Scientist: How does a binder grip a site that mixes greasy leucines and prolines with charged side chains and exposed loop backbone? The target is the putative ribosomal N-acetyltransferase YdaF: MAAPEPDPDRAPGTGSTPGTPGTTADTDDNPGSAPDTTPGPEPLTVPSMSAGPDFVLRPWEMSDLPLIREASLDPYIPLITTIPAPYSEAAAEAFVRRQWERAATGAGYPFAIVRSRDRRPVGAIGLWLRELPEGRASLGYWLTDLARGQGVARAALRTVTGWALRDLGVPRLQLYIEPWNTASARIAEDIGFRREGLLRGWQQVGDERRDMAVYALLNSDGPADGRAVTAH

The starting minibinder has 82 residues: DDDLSDIWRTAFRLFYRYARNNREDYRRELERALDRFEELLRRSGGDDSRRWAIRLHLIRNQIRYYDDWRNGRRRDDDRDFR

Predicted complex (target, then binder):
Amino acid sequence: MAAPEPDPDRAPGTGSTPGTPGTTADTDDNPGSAPDTTPGPEPLTVPSMSAGPDFVLRPWEMSDLPLIREASLDPYIPLITTIPAPYSEAAAEAFVRRQWERAATGAGYPFAIVRSRDRRPVGAIGLWLRELPEGRASLGYWLTDLARGQGVARAALRTVTGWALRDLGVPRLQLYIEPWNTASARIAEDIGFRREGLLRGWQQVGDERRDMAVYALLNSDGPADGRAVTAH
Amino acid sequence: DDDLSDIWRTAFRLFYRYARNNREDYRRELERALDRFEELLRRSGGDDSRRWAIRLHLIRNQIRYYDDWRNGRRRDDDRDFR
């Protein structure tokens, strides 16, 4: 049997017009309930995790502003992130607070990638939960230029992937990788992601629409009880 | 153990159903399942209790995140997510 037939009243990933408050505010079955006095749910806890012997993933800190300054000078990172370009201390502080807010509101788990030997932050990786009701989470990362080619991305991606599958129990993880980025594609494949296709004109990057290859790894590719495929 | 896994699978299924249909009775059923899960977790001393607590926290957080998205203004620049 194919996937369950979709509800014609609900589009994937979009219940209403984004950013428009009160669209279809009329929910006919919204019973008059007592005022909600329940405390709000606690923010997501972004863990600190070893990523092999050489790296640590941790929450963002205000001490990470130098990393943001370095990233702001990269020709690519500001086009695919909200890293400010040009750099200002105020904009960089806002970026750090935005990462805290993302965890606090449940958008996802943003990590700084830190090199263990000198505790220098060298990049970022995040696990994003907007499609979690559909059983999906997405990953994204970037590294400063000087950190590339040193096994950073592989260590970070393997760590977050393993954690998301084993500890969070996410049914499906996915990555979007531009076709030219063969290094990222190879890392994903080595960890166990499979390429599923090309989304043409998928993402705005600077002034262009870029194609994205979709890579995915399912929790069911290994059974939850010890049958999961482990990368070597 | 098996009871926790069964309740977890039920909670995740109810979360999916609630997210698709935005029905208050599905939300209440989900909350009851999470309450049972928390009760069993509190009595359990198993090796995986930390993992189960993380999952409980995640789903409760995600109910709030999804409600906030539906009920209020929410803008987020997706560029950081890649």

Colleague: It must cover the nonpolar patches while leaving polar groups a partner. Every structure and binding effect here is computed, not measured.

Scientist: Would Arg73Ile with Asp76Val be a gain or a loss for binding?

Colleague: Neither, as predicted, so the starting design remains the baseline. Loop position 73 has no lasting contact either way. Nearby Val76 gives up a salt bridge to target Arg130, but binder Arg20 gains one to target Glu134, perhaps compensating.

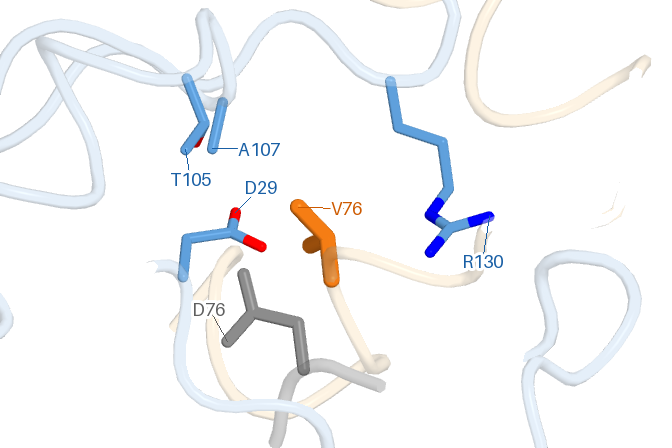
Asp76Val, with the old side chain in gray overlaid on the new pose, the new one in orange, and target residues including Arg130 in blue. In every panel, a dashed line is a polar contact in that particular model; the text counts only contacts that most of the models share.

Scientist: How does Asn22His with Asp78Tyr look?

Colleague: Unremarkable, with predicted binding unchanged, so neither is kept. These loop mutations remove a glancing contact with target Thr27 and a salt bridge to target Arg130, respectively, suggesting that the bridge is dispensable.

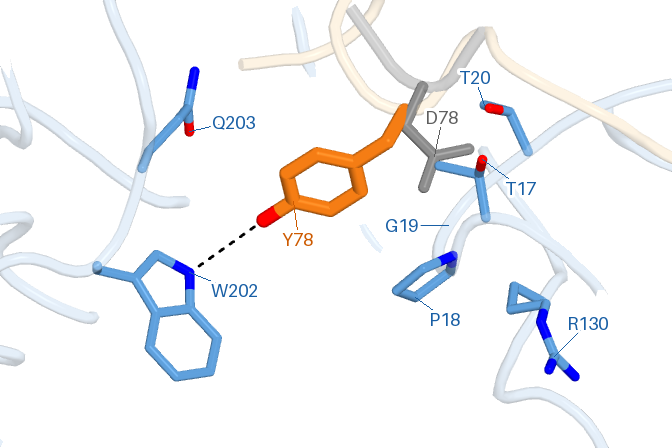
Asp78Tyr, with target Arg130, Trp202 and Gln203.

Scientist: Does the His57Trp, Asp80Ser mutant outperform the baseline?

Colleague: No, it is predicted to underperform and is dropped. In the baseline, His57 on helix 3 hydrogen-bonds to the backbone of target Pro43, while Asp80 in the tail pairs with target Arg98 and Arg102. Added bulk or lost charge could hurt, but the mutant has no reliable pose to examine.

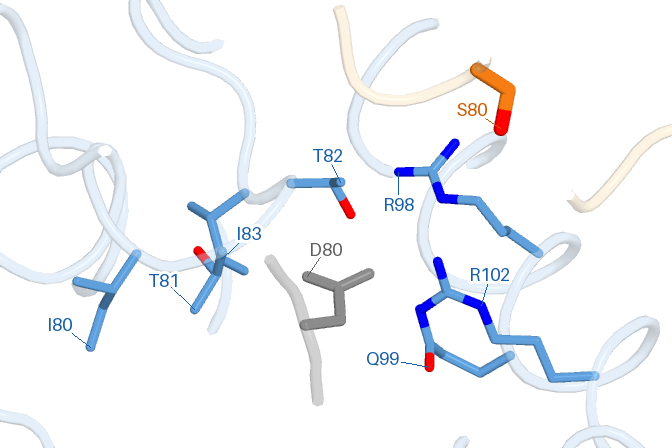
Asp80Ser overlaid on the earlier pose, with target Thr82, Arg98 and Arg102.

Scientist: Imagine changing only Tyr16Gly and Asp78Phe. How would affinity compare?

Colleague: Predicted affinity is higher, making this the baseline. Position 16 on helix 1 stops resting against target Glu134, which now pairs with binder Arg20, so removing the ring may make room. Phe78 merely grazes target Arg130, and binder Arg51 loses its polar contacts, so the contacts explain the gain only partly.

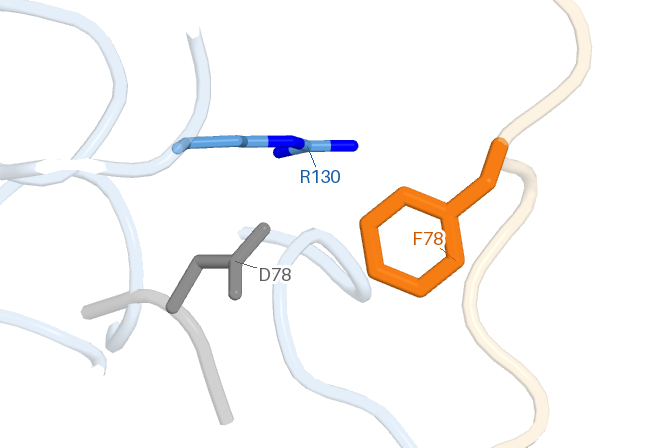
Asp78Phe, the old binder overlaid on the new pose, with target Arg130.

Scientist: Would Leu58Val with Asp76Phe disrupt binding?

Colleague: Yes, modelled binding weakens, and the baseline stands. Leu58 on helix 3 lies against target Leu132, whereas the shorter valine hardly reaches that hydrophobic patch. This may outweigh the new contact between binder Phe76 and target Thr20.

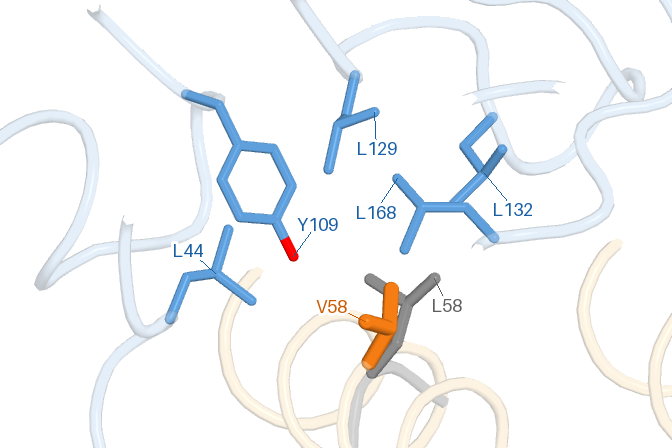
Leu58Val, with target Leu44, Tyr109, Leu129, Leu132 and Leu168.

Scientist: Is Phe12Arg with Arg64Lys a gain or a loss?

Colleague: A large predicted loss, so both are discarded. Phe12 on helix 1 normally covers target Leu132, Gly135 and Pro171, while Arg64 on helix 3 touches target Gly40. Putting charge on that nonpolar surface is the likelier problem, though the mutant cannot be placed reliably and neither mutation is isolated.

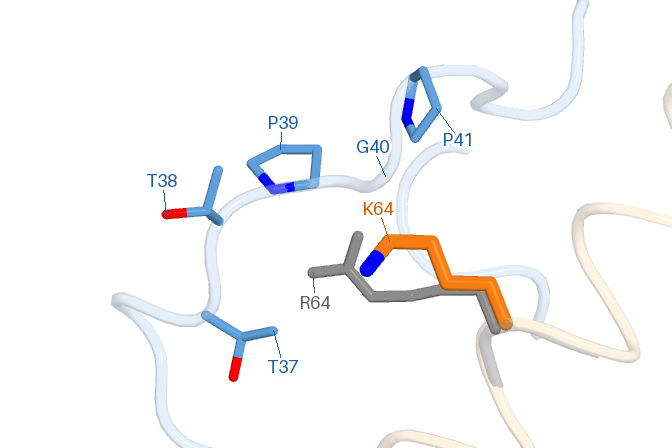
Arg64Lys overlaid on the earlier pose, with target Pro39, Gly40 and Pro41.

Scientist: How does Arg51Ala with Arg55Leu look?

Colleague: Very poor; predicted binding deteriorates sharply, and the baseline stays. On helix 3, Arg51 rests against target Asp167, and Arg55 hydrogen-bonds to the backbone of target Arg166 and Asp167. No dependable pose emerges, plausibly because neither replacement side chain can donate hydrogen bonds.

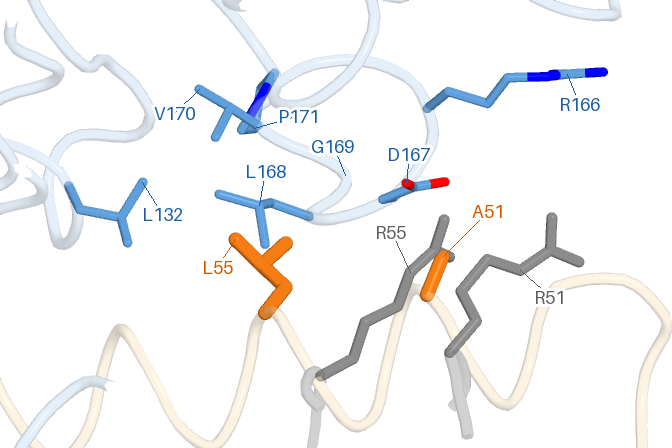
Arg51Ala and Arg55Leu, with target Arg166, Asp167 and Leu168.

Scientist: Is it fair to say Asp76Pro outperforms the baseline?

Colleague: No, computed performance is on par, and it is not adopted. Asp76 has no persistent contact in this baseline, and proline only brushes target Thr23. Binder Arg51 regains its salt bridge to target Asp167, without evident benefit.

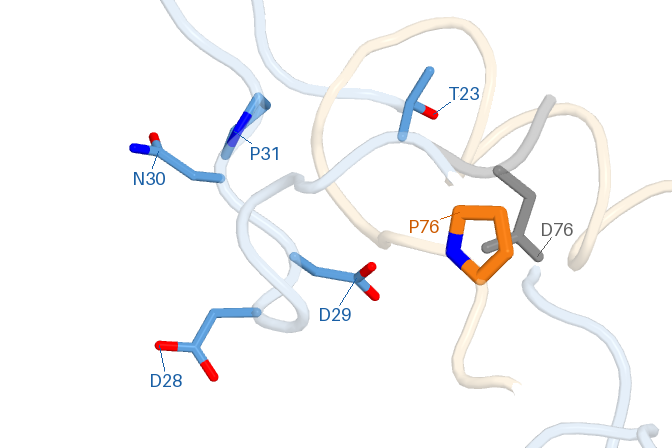
Asp76Pro, with target Thr23, Asp28 and Asp29.

Scientist: Suppose the only difference is Leu58Met. How would affinity compare?

Colleague: Higher affinity is expected, and methionine joins the baseline. Where leucine meets target Leu132, methionine also reaches target Leu129 and Leu168. Its longer, flexible chain seems to fill the patch better, consistent with valine falling short. As the pose shifts, binder Arg64 also gains hydrogen bonds to the backbone of target Pro41 and Ala104.

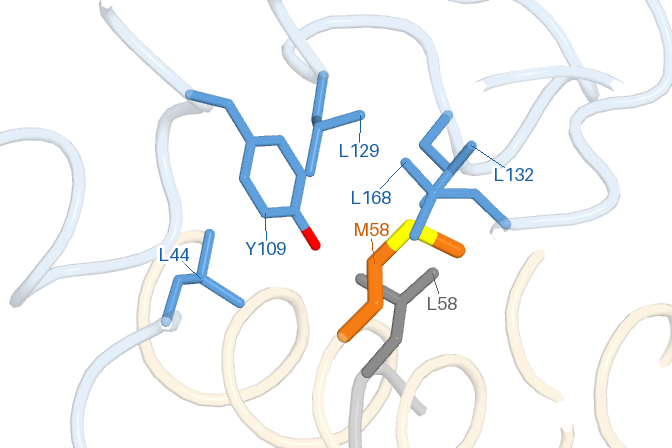
Leu58Met, with target Leu129, Leu132 and Leu168.

Scientist: Would Asp80Asn with Phe81Asn disrupt binding?

Colleague: Yes, predicted binding suffers, so neither stays. Asp80 loses its salt bridges to target Arg98 and Arg102 and its hydrogen bonds to target Thr82 and Gln99. Phe81 loses its packing against target Arg102, Ala107 and Trp128. Asparagine offers neither charge nor ring, which probably loosens the tail.

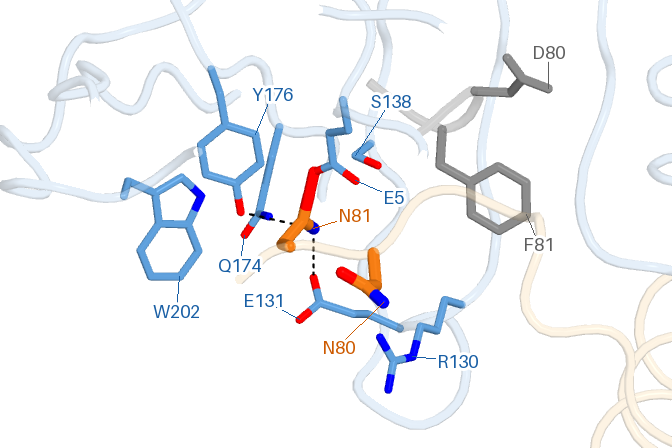
Asp80Asn and Phe81Asn, the old binder overlaid on the new pose, with target Arg130 and Glu131.

Scientist: Would Ile54Thr with Asp80Pro be a gain or a loss?

Colleague: A computed loss, leaving the baseline unchanged. Position 54 on helix 3 only skims target Leu168 either way. Pro80 forfeits the aspartate's polar network, and helix 3 loses contacts with target Pro41 and Pro43. Every mutant replacing Asp80 so far fares worse, suggesting it matters, although each carries another mutation.

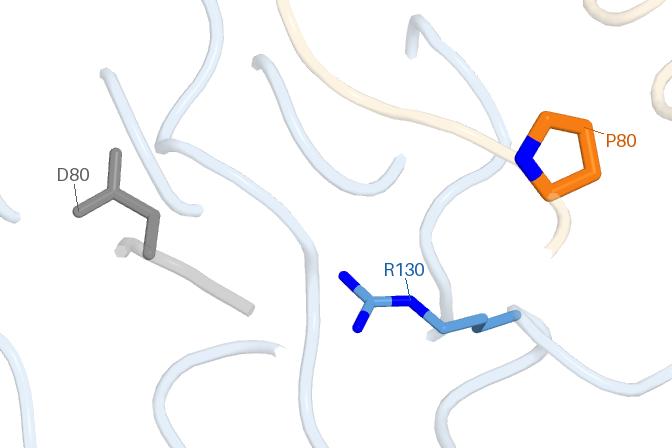
Asp80Pro, the old binder overlaid on the new pose, with target Arg130.

Scientist: How does His57Gln with Arg60Ile look?

Colleague: Promising: predicted binding improves, and both carry forward. Gln57 keeps the hydrogen bond to target Pro43 and trades the one to target Glu42 for bonds to the backbone and side chain of target Thr45. A flexible amide may suit this loop. Ile60, also on helix 3, touches target Pro41 as arginine does, while binder Ile54 settles against target Asp167 and Leu168. Neither mutation can take sole credit.

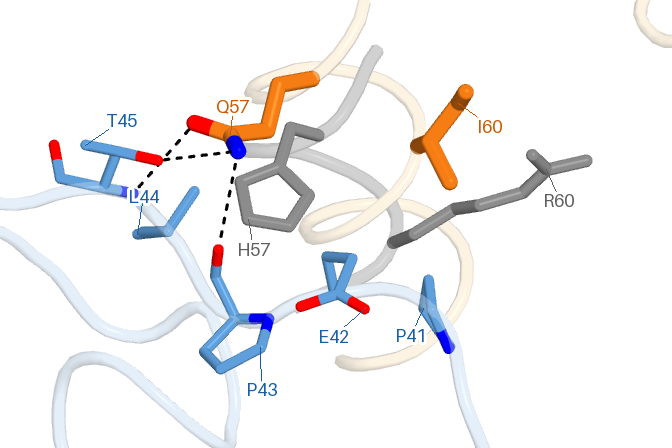
His57Gln and Arg60Ile, with target Pro41 through Thr45.

Scientist: Does Tyr65Arg with Arg75Lys outperform that baseline?

Colleague: No, it is predicted to underperform badly and is set aside. In the baseline, Tyr65 on helix 3 lies against target Thr105, and loop residue Arg75 touches target Thr23. Exchanging an aromatic face for charge may be costly, but without a trustworthy pose that remains conjecture.

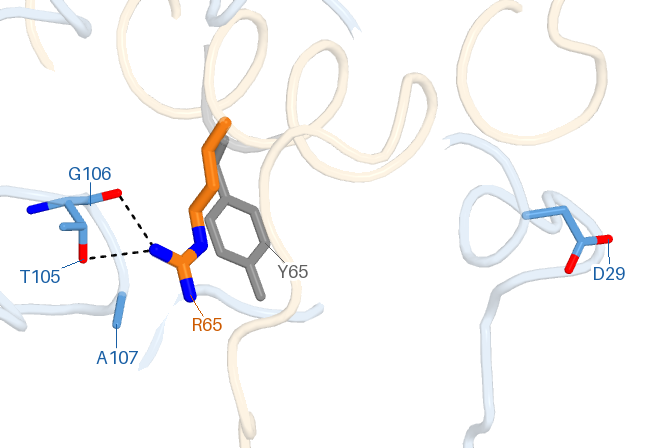
Tyr65Arg, with target Thr105, Gly106 and Ala107.

Scientist: Imagine Asn61Gly alone. How would affinity compare?

Colleague: Predicted affinity is comparable, so Asn61 stays. This helix 3 residue hydrogen-bonds to the backbone of target Glu42 and contacts target Pro43 and Leu44, which glycine scarcely reaches. A new hydrogen bond from binder Arg51 to the backbone of target Arg166 may offset the loss.

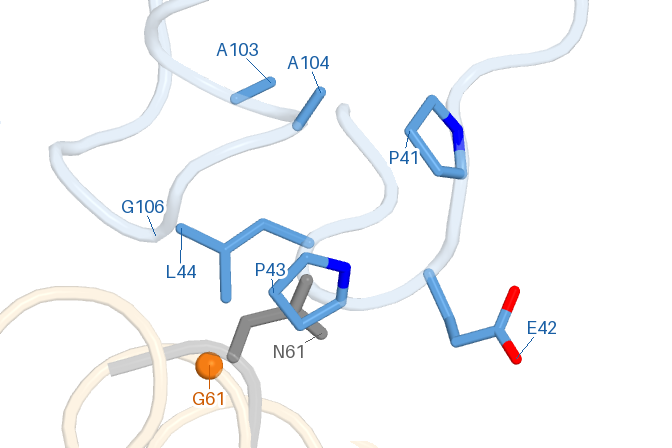
Asn61Gly, with target Glu42, Pro43 and Leu44.

Scientist: Would Gln62Ala with Phe78Ala disrupt binding?

Colleague: No, it enhances modelled binding, and both are kept. Ala62 on helix 3 still touches target Leu132 but loses contact with target Leu129 and a hydrogen bond to target Gly106. Position 78 lets go of target Ala107 and Arg130. Smaller side chains may let the binder reseat: its Met58, Arg64 and Trp69 gain contacts with target Val170, Thr105 and Arg130, respectively.

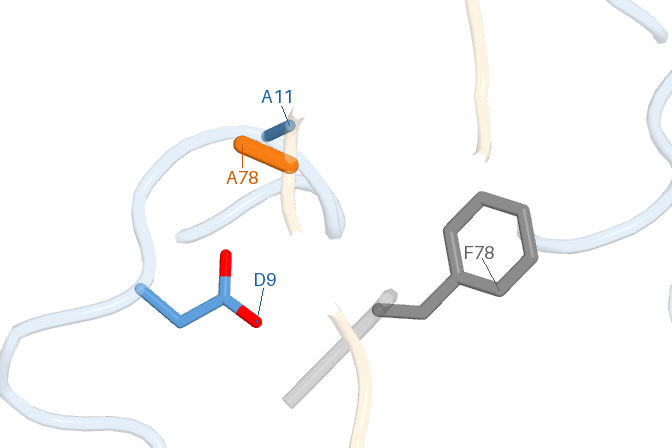
Phe78Ala, the old binder overlaid on the new pose, with target Asp9 and Ala11.

Scientist: Which design is best overall?

Colleague: The one carrying Tyr16Gly, His57Gln, Leu58Met, Arg60Ile, Gln62Ala and Asp78Ala, predicted to bind far better than the start: DDDLSDIWRTAFRLFGRYARNNREDYRRELERALDRFEELLRRSGGDDSRRWAIRLQMIINAIRYYDDWRNGRRRDDARDFR

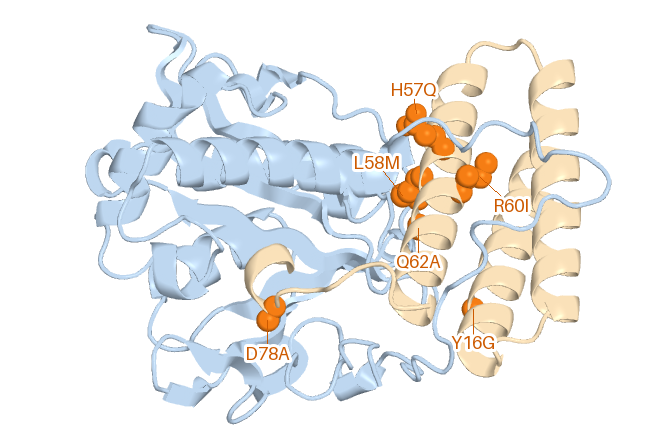
The final complex, with the target pale blue, the binder pale orange and side chains that differ from the start as orange spheres.

Scientist: What does this target want from a binder?

Colleague: The predictions favor nonpolar cover around target Leu132, with methionine at binder position 58 and phenylalanine at 12. Around that, they favor hydrogen-bond donors facing target backbone at binder positions 55, 57 and 64, aromatic rings at 65 and 81, and aspartate at 80. Small residues suit 16, 62 and 78. They argue against shortening 58, placing charge at 12 or 65, removing the arginines at 51 and 55 together, or replacing Asp80. Of these preferences, only methionine at 58 rests on an isolated mutation; the others are inferred from pairs.